Nanobody variants against an archaeal PRC-barrel domain-containing protein

Target sequence: MAKDEPIKSKALFNKVVITNKGYRLGDVDNIIFVVQTGELIKLVLTNQSAYAINLDLEKENGKSVIPYNTIINVGDYIIVDEQKLKEKIF

Starting nanobody, numbered sequentially along the chain: QVQLVESGGGLVQPRGSLRLSCAASGFTFSTYFMSWYRQAPGKEREMVSTILPKGGVINYSDSVKGRFTISRDNAKNTVYLHMNSLKPEDTAVYYCNAFSRGDEPWGQGTQVTVSS

Predicted starting complex, target first:
Amino acid sequence: MAKDEPIKSKALFNKVVITNKGYRLGDVDNIIFVVQTGELIKLVLTNQSAYAINLDLEKENGKSVIPYNTIINVGDYIIVDEQKLKEKIF
Amino acid sequence: QVQLVESGGGLVQPRGSLRLSCAASGFTFSTYFMSWYRQAPGKEREMVSTILPKGGVINYSDSVKGRFTISRDNAKNTVYLHMNSLKPEDTAVYYCNAFSRGDEPWGQGTQVTVSS
Repeated sequence: MAKDEPIKSKALFNKVVITNKGYRLGDVDNIIFVVQTGELIKLVLTNQSAYAINLDLEKENGKSVIPYNTIINVGDYIIVDEQKLKEKIF
Repeated sequence: QVQLVESGGGLVQPRGSLRLSCAASGFTFSTYFMSWYRQAPGKEREMVSTILPKGGVINYSDSVKGRFTISRDNAKNTVYLHMNSLKPEDTAVYYCNAFSRGDEPWGQGTQVTVSS
């Protein structure tokens, strides 16, 4: 499937992250994945917006993170599902 | 210097129309997302719509969907908000916002008043 094609991790870096409601969250700074499986689990943000700060996102070493399962689309920009992001279900 | 300047606001009767413009300078306009926000008295600023750098619309808020249209002209470094079927609830200061990697400039706003 086209969505399952491998991509190089550098293709994610510095992309603008926005929600499907049109709010900017920040830029991709880093990725977190499980080495044993290669599964991407989080994007790490830099330059986060005031909107992202007010969402009180989970943090890794002081930076906000986006769970991979919230990503709707990866292209020139990364679009995330705002509702999933706000749910913060554990 | 980065500048966003809104214009086209004013007083309008219900069911009327206005076109807002936001002229941009000091950055590469065609690489920026452009948004309109609004803030009514006593309320928090809310998203109205966001348009992608190449012109696709990512969102309209539910309160304006079907009545407002965002568009951009990258040759003129300008984003527009075409507002139709205006209601008193649309009364607000409308703000232009731009964003790209690391940058989020704002305009000063333009007042739209829909009289009852």

All structures and binding outcomes here are computational predictions, and none was measured.

Variant 1. L52I + F99L + G102H. In CDR2, Leu52 had packed on target Tyr77. In CDR3, Phe99 had rested on target Val16, Ile18 and Arg24, and the Gly102 backbone had hydrogen-bonded to target Asp27. Predicted binding was greatly reduced from the starting design, the running best. No reliable pose emerged, and no single change could be blamed.

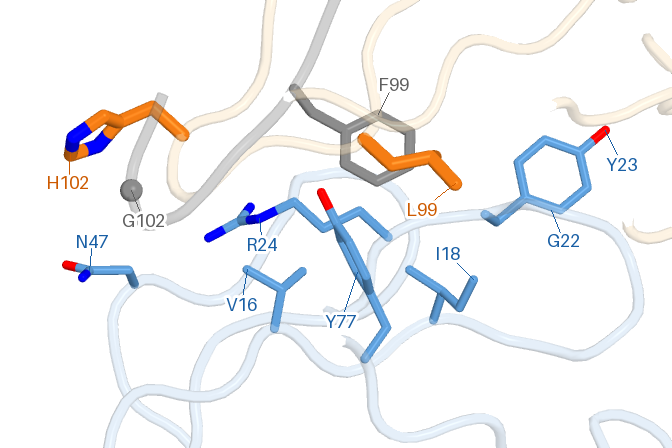
F99L and G102H with target Val16, Ile18 and Arg24, old side chains in gray, new ones in orange and target residues in blue. Here and below, any dashes link polar atoms that lie close in one sampled model; only those that persist from model to model count as bonds in the text.

Variant 2. F99Y added a hydroxyl to the ring lying on target Val16, Ile18 and Arg24. The modelled interaction got weaker. Tyr99 hydrogen-bonded to target Arg24 and Asp27 but left Ile18, and binder Ser100 lost its backbone bond to Arg24. The new polar contacts apparently did not repay those losses.

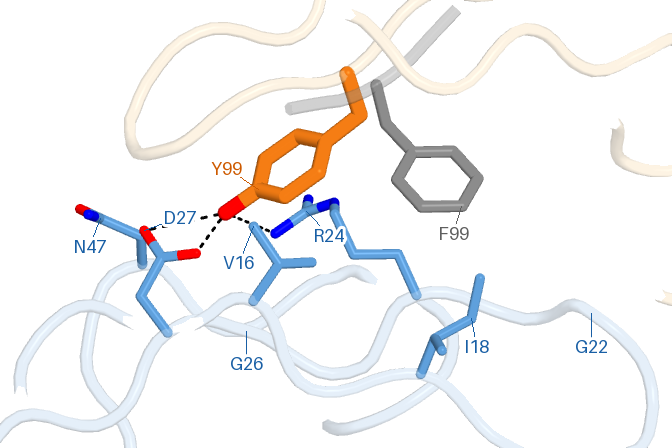
F99Y with target Val16, Ile18, Arg24 and Asp27.

Variant 3. T50L + F99Y + R101H. Besides the Phe99 packing, this involved CDR2 Thr50, hydrogen-bonded to the target Gly22 backbone, and CDR3 Arg101, against target Asn14 and Asp27. Predicted binding was essentially unchanged. Tyr99 again bonded to Arg24 and Asp27, while Leu50 and His101 only grazed the target. Binder Ile58 gained target Ile79 and binder Tyr37 lost target Tyr23, among other shifts that may have balanced out.

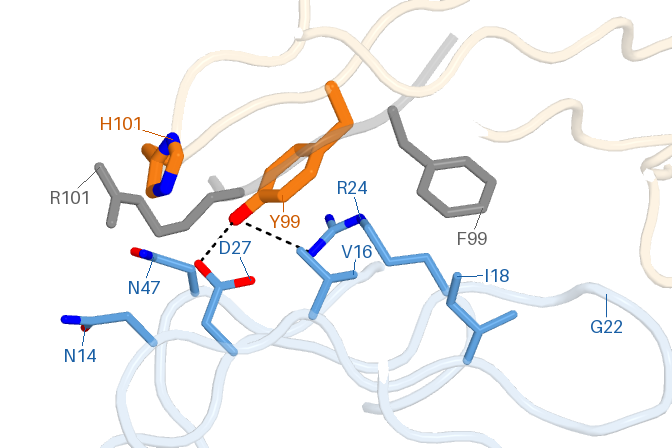
F99Y and R101H with target Asn14, Arg24 and Asp27.

Variant 4. T50V + I58Q + N59Q. Thr50 and Asn59 had hydrogen-bonded to the backbones of target Gly22 and Lys21, and Ile58 had touched target Ile18. Predicted affinity was far lower, with no dependable pose. Valine lacks threonine's hydroxyl, and glutamine is more polar than isoleucine and longer than asparagine, so any of these could have mattered.

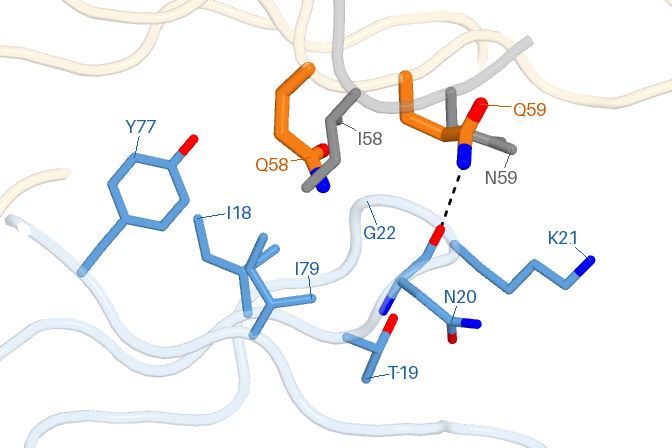
I58Q and N59Q with target Ile18, Lys21 and Gly22.

Variant 5. F99D replaced the ring on target Val16, Ile18 and Arg24 with a short acid. This was predicted to weaken binding sharply, and the complex could not be modelled with confidence. Despite the positive Arg24, the site seemed to need a large nonpolar surface.

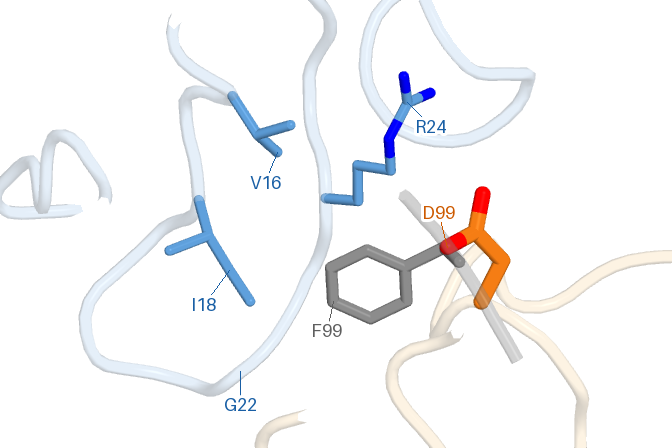
F99D with target Val16, Ile18 and Arg24.

Variant 6. S35L + N59T + G102D. CDR1 Ser35 had brushed target Gly22, Asn59 had bonded to the target Lys21 backbone, and Gly102 to target Asp27. The modelled interaction got much weaker, leaving the pose uncertain. Crowding by Leu35, loss of the Asn59 bond and repulsion between Asp102 and Asp27 were all plausible causes.

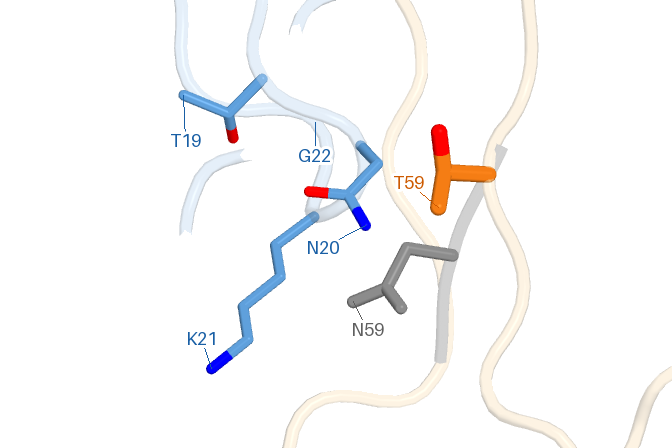
N59T with target Asn20, Lys21 and Gly22.

Variant 7. R101H, alone this time, changed the residue against target Asn14 and Asp27. Predicted binding was improved, and this became the running best. His101 kept those contacts, added target Val16, and hydrogen-bonded to Asp27, the Asn14 backbone and, through its own backbone, target Arg24. Binder Phe99 gave up Val16, and Gly102 its Asp27 bond. The compact polar ring probably fitted better than arginine here, although it had made little contact among the changes of variant 3.

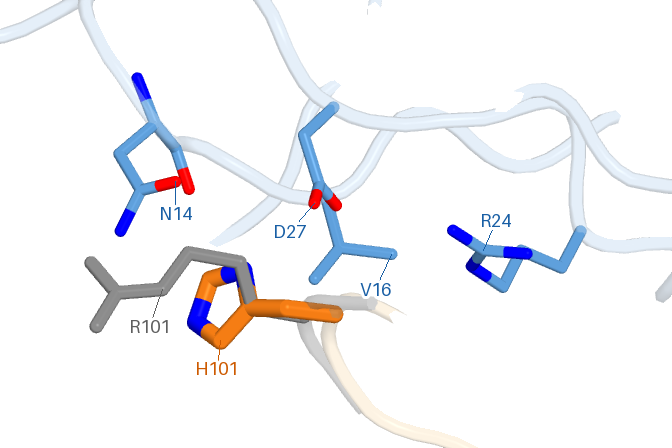
R101H with target Asn14, Val16, Arg24 and Asp27.

Variant 8. I58F + F99W + H101G. Ile58 had packed on target Ile18 and Asn20, Phe99 on target Ile18 and Arg24, and His101 on target Asn14, Val16 and Asp27. The set was predicted to diminish binding severely, and gave no trustworthy pose. Larger rings may have crowded Ile18 while glycine removed the histidine's contacts.

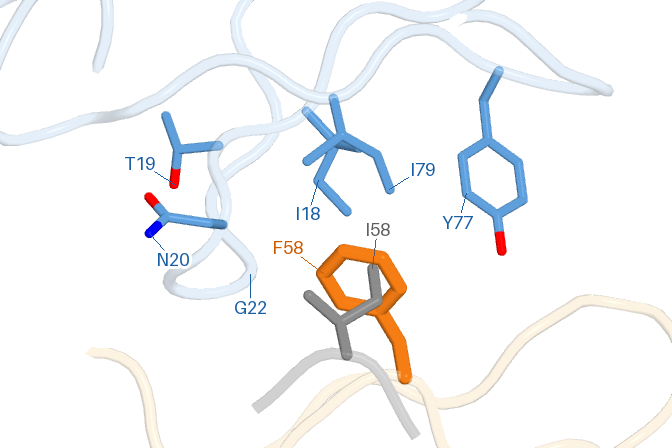
I58F with target Ile18, Asn20 and Ile79.

Variant 9. L52Y + I58L + S100N. Leu52 had touched target Tyr77, Ile58 had touched target Ile18 and Asn20, and the Ser100 backbone had bonded to target Arg24. Predicted affinity was higher, and all three changes entered the running best. Tyr52 stayed on Tyr77, Leu58 additionally reached target Gly22, and Asn100 merely skimmed target Val16, which binder Phe33 no longer packed against. Better CDR2 packing may explain the gain, but no change was isolated.

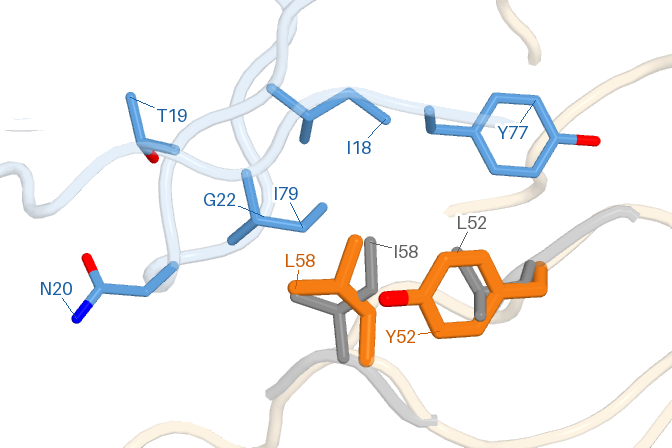
I58L and L52Y with target Ile18, Asn20, Gly22 and Tyr77.

Variant 10. P53E changed the CDR2 proline resting on target Tyr77. Predicted binding was reduced. Glu53 kept the packing and added a hydrogen bond to Tyr77, so the contacts did not explain the result. Proline's rigidity may have helped shape the loop.

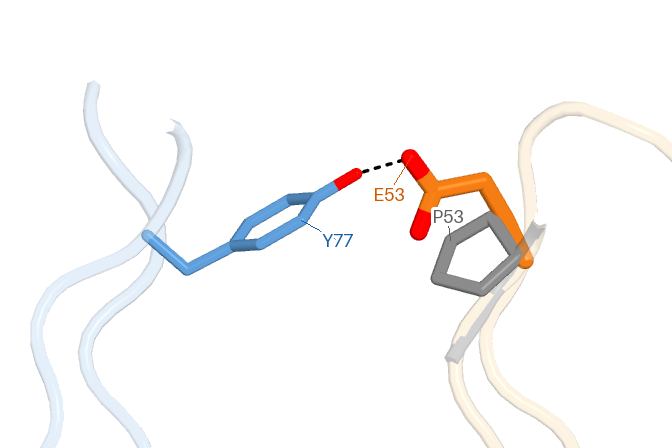
P53E with target Tyr77.

Variant 11. F99D was tried on the newer running best, where Phe99 lay on target Ile18 and Arg24. Again the modelled interaction got far weaker, without a credible pose. The changes adopted since variant 5 apparently could not compensate for the missing ring.

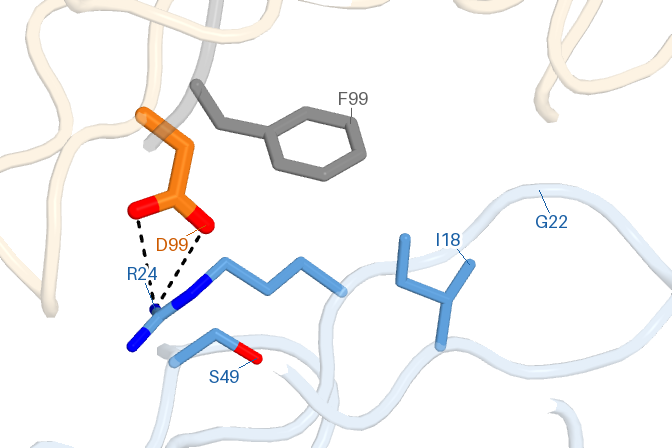
F99D with target Ile18, Gly22 and Arg24.

Variant 12. H101G removed the side chain that packed on target Asn14, Val16 and Asp27 and hydrogen-bonded to Asp27. Predicted affinity was much lower. Gly101 made only a backbone bond to target Arg24, suggesting that the side chain carried this part of the interface. The same loss may have contributed in variant 8.

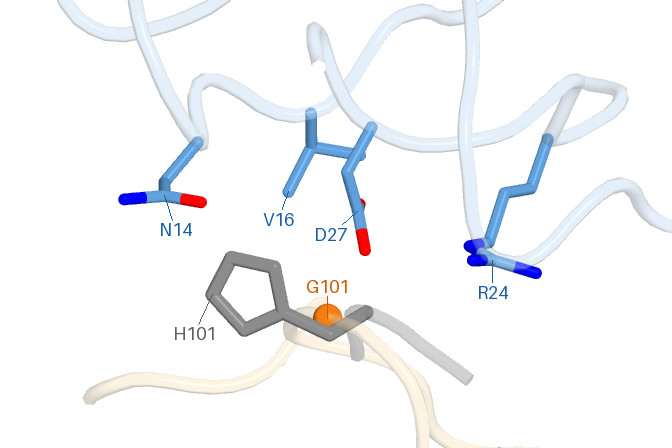
H101G with target Asn14, Val16, Arg24 and Asp27.

Variant 13. F33S shortened the CDR1 residue spanning target Ile18 and Tyr77. It was predicted to weaken binding greatly. Ser33 touched and hydrogen-bonded to Tyr77 but no longer packed on Ile18, and binder Thr50, Pro53 and Leu58 each lost packing. Contacts gained by binder Phe99 and Gly102 did not compensate. The ring probably both covered Ile18 and helped seat CDR2.

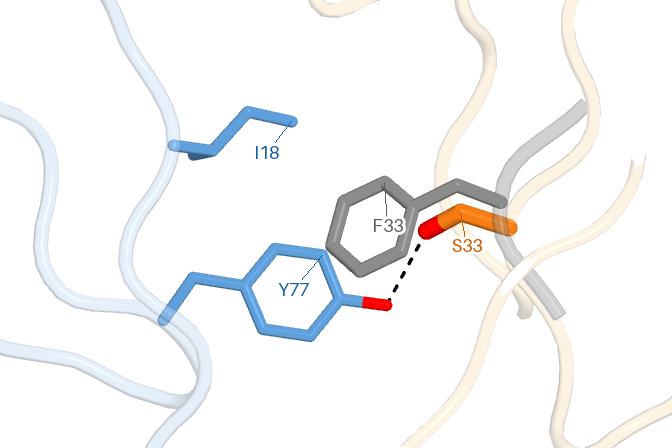
F33S with target Ile18 and Tyr77.

Variant 14. F33N + N100S + H101Y. Phe33 had lain on target Ile18 and Tyr77, Asn100 had grazed target Val16, and His101 had met target Asn14, Val16 and Asp27. Predicted binding was heavily reduced, and no convincing pose was found. Losing the Phe33 ring was a likely contributor given variant 13, leaving the effect of Tyr101 unknown.

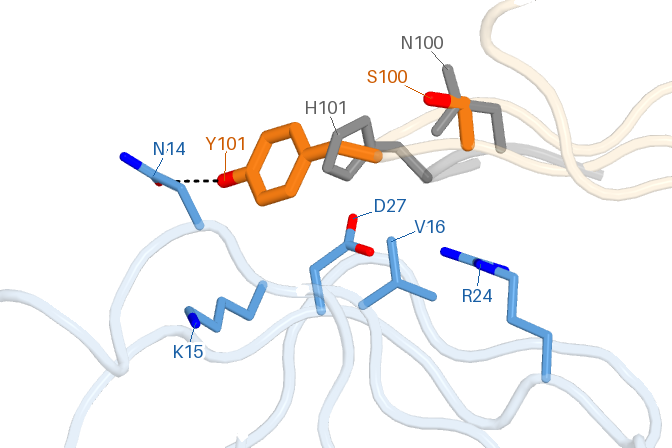
H101Y and N100S with target Asn14, Val16 and Asp27.

Variant 15. N100T + H101R + G102A. Asn100 and Gly102 had made only glancing contacts, on either side of His101 and its bond to target Asp27. The modelled interaction got much weaker, and its geometry was unreliable. Restoring arginine presumably undid the gain of variant 7, but the starting design had tolerated it, so the flanking changes may also have strained the loop.

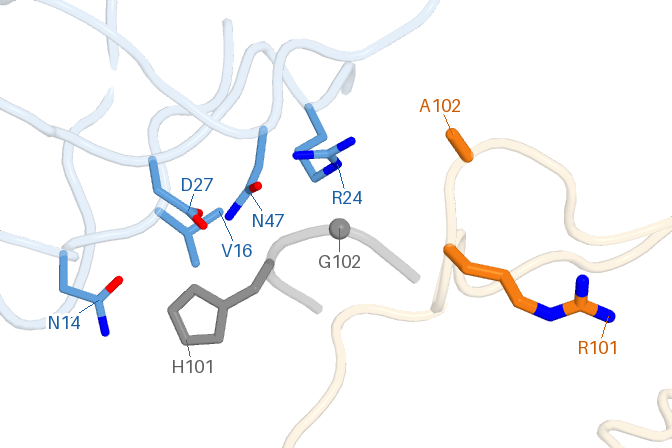
H101R and G102A, overlaid on the earlier design's pose, with target Asn14, Arg24 and Asp27.

Variant 16. N59P replaced the asparagine that packed on target Lys21 and hydrogen-bonded to its backbone. Predicted affinity was far lower. Pro59 scarcely reached target Asn20, and binder Leu58 lost its packing there, though Tyr52 gained target Ile18. Proline cannot donate a hydrogen bond and may also have distorted the binder's strand.

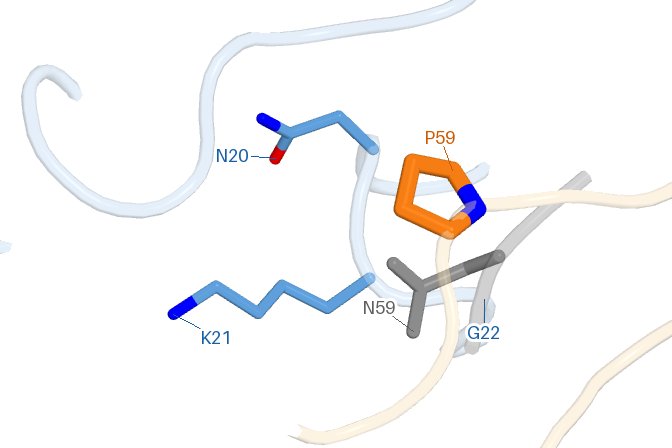
N59P with target Asn20, Lys21 and Gly22.

Variant 17. E104L changed the CDR3 glutamate that packed on target Arg24 and formed a salt bridge with it. This was predicted to boost binding, and it became the running best. Leu104 had no persistent target contact, but binder Asp103 took over the salt bridge. The pairing may have been more favorable from that position.

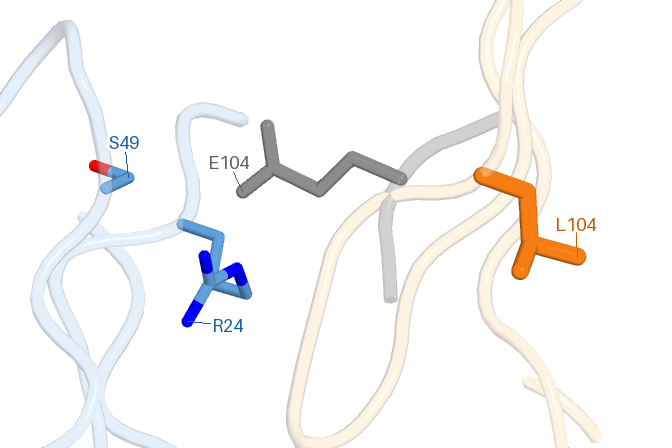
E104L with target Arg24 and Ser49.

The best design overall carried L52Y + I58L + S100N + R101H + E104L. Its predicted binding was greatly improved over the start, and its interface was modelled with confidence.

Final sequence: QVQLVESGGGLVQPRGSLRLSCAASGFTFSTYFMSWYRQAPGKEREMVSTIYPKGGVLNYSDSVKGRFTISRDNAKNTVYLHMNSLKPEDTAVYYCNAFNHGDLPWGQGTQVTVSS

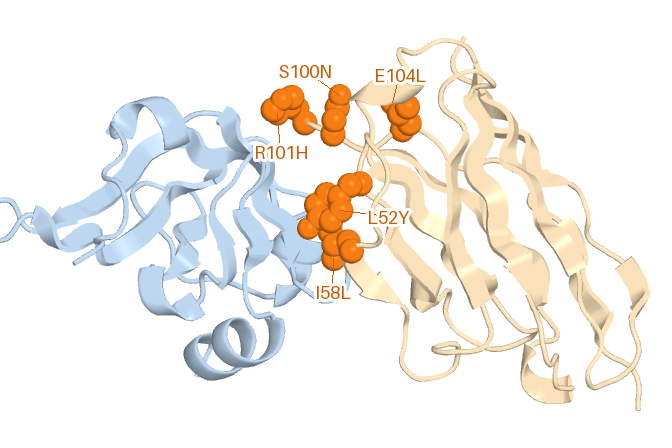
The final complex, target in pale blue and binder in pale orange, with side chains that differ from the start as orange spheres.

The predictions favored phenylalanine at binder positions 33 and 99, covering target Ile18 and reaching Tyr77 and Arg24 respectively. They also favored histidine at 101, against target Asn14, Val16 and Asp27, and an acid paired with Arg24, supplied by Asp103 once position 104 was leucine. Along the target's Asn20 to Tyr23 loop, the best design used the polar Thr50 and Asn59 to bond to the backbone, with Tyr37, Met47 and Leu58 providing packing. Binder Tyr52 and Pro53 rested on target Tyr77, and Tyr52 also reached target Ile79.

The predictions disfavored small polar or acidic replacements for the phenylalanines, glycine at 101 and proline at 59. New hydrogen bonds from Ser33, Glu53 or Tyr99 came with weaker predicted binding when each change was made alone, so keeping the existing packing and loop shape appeared to matter more than adding polar contacts.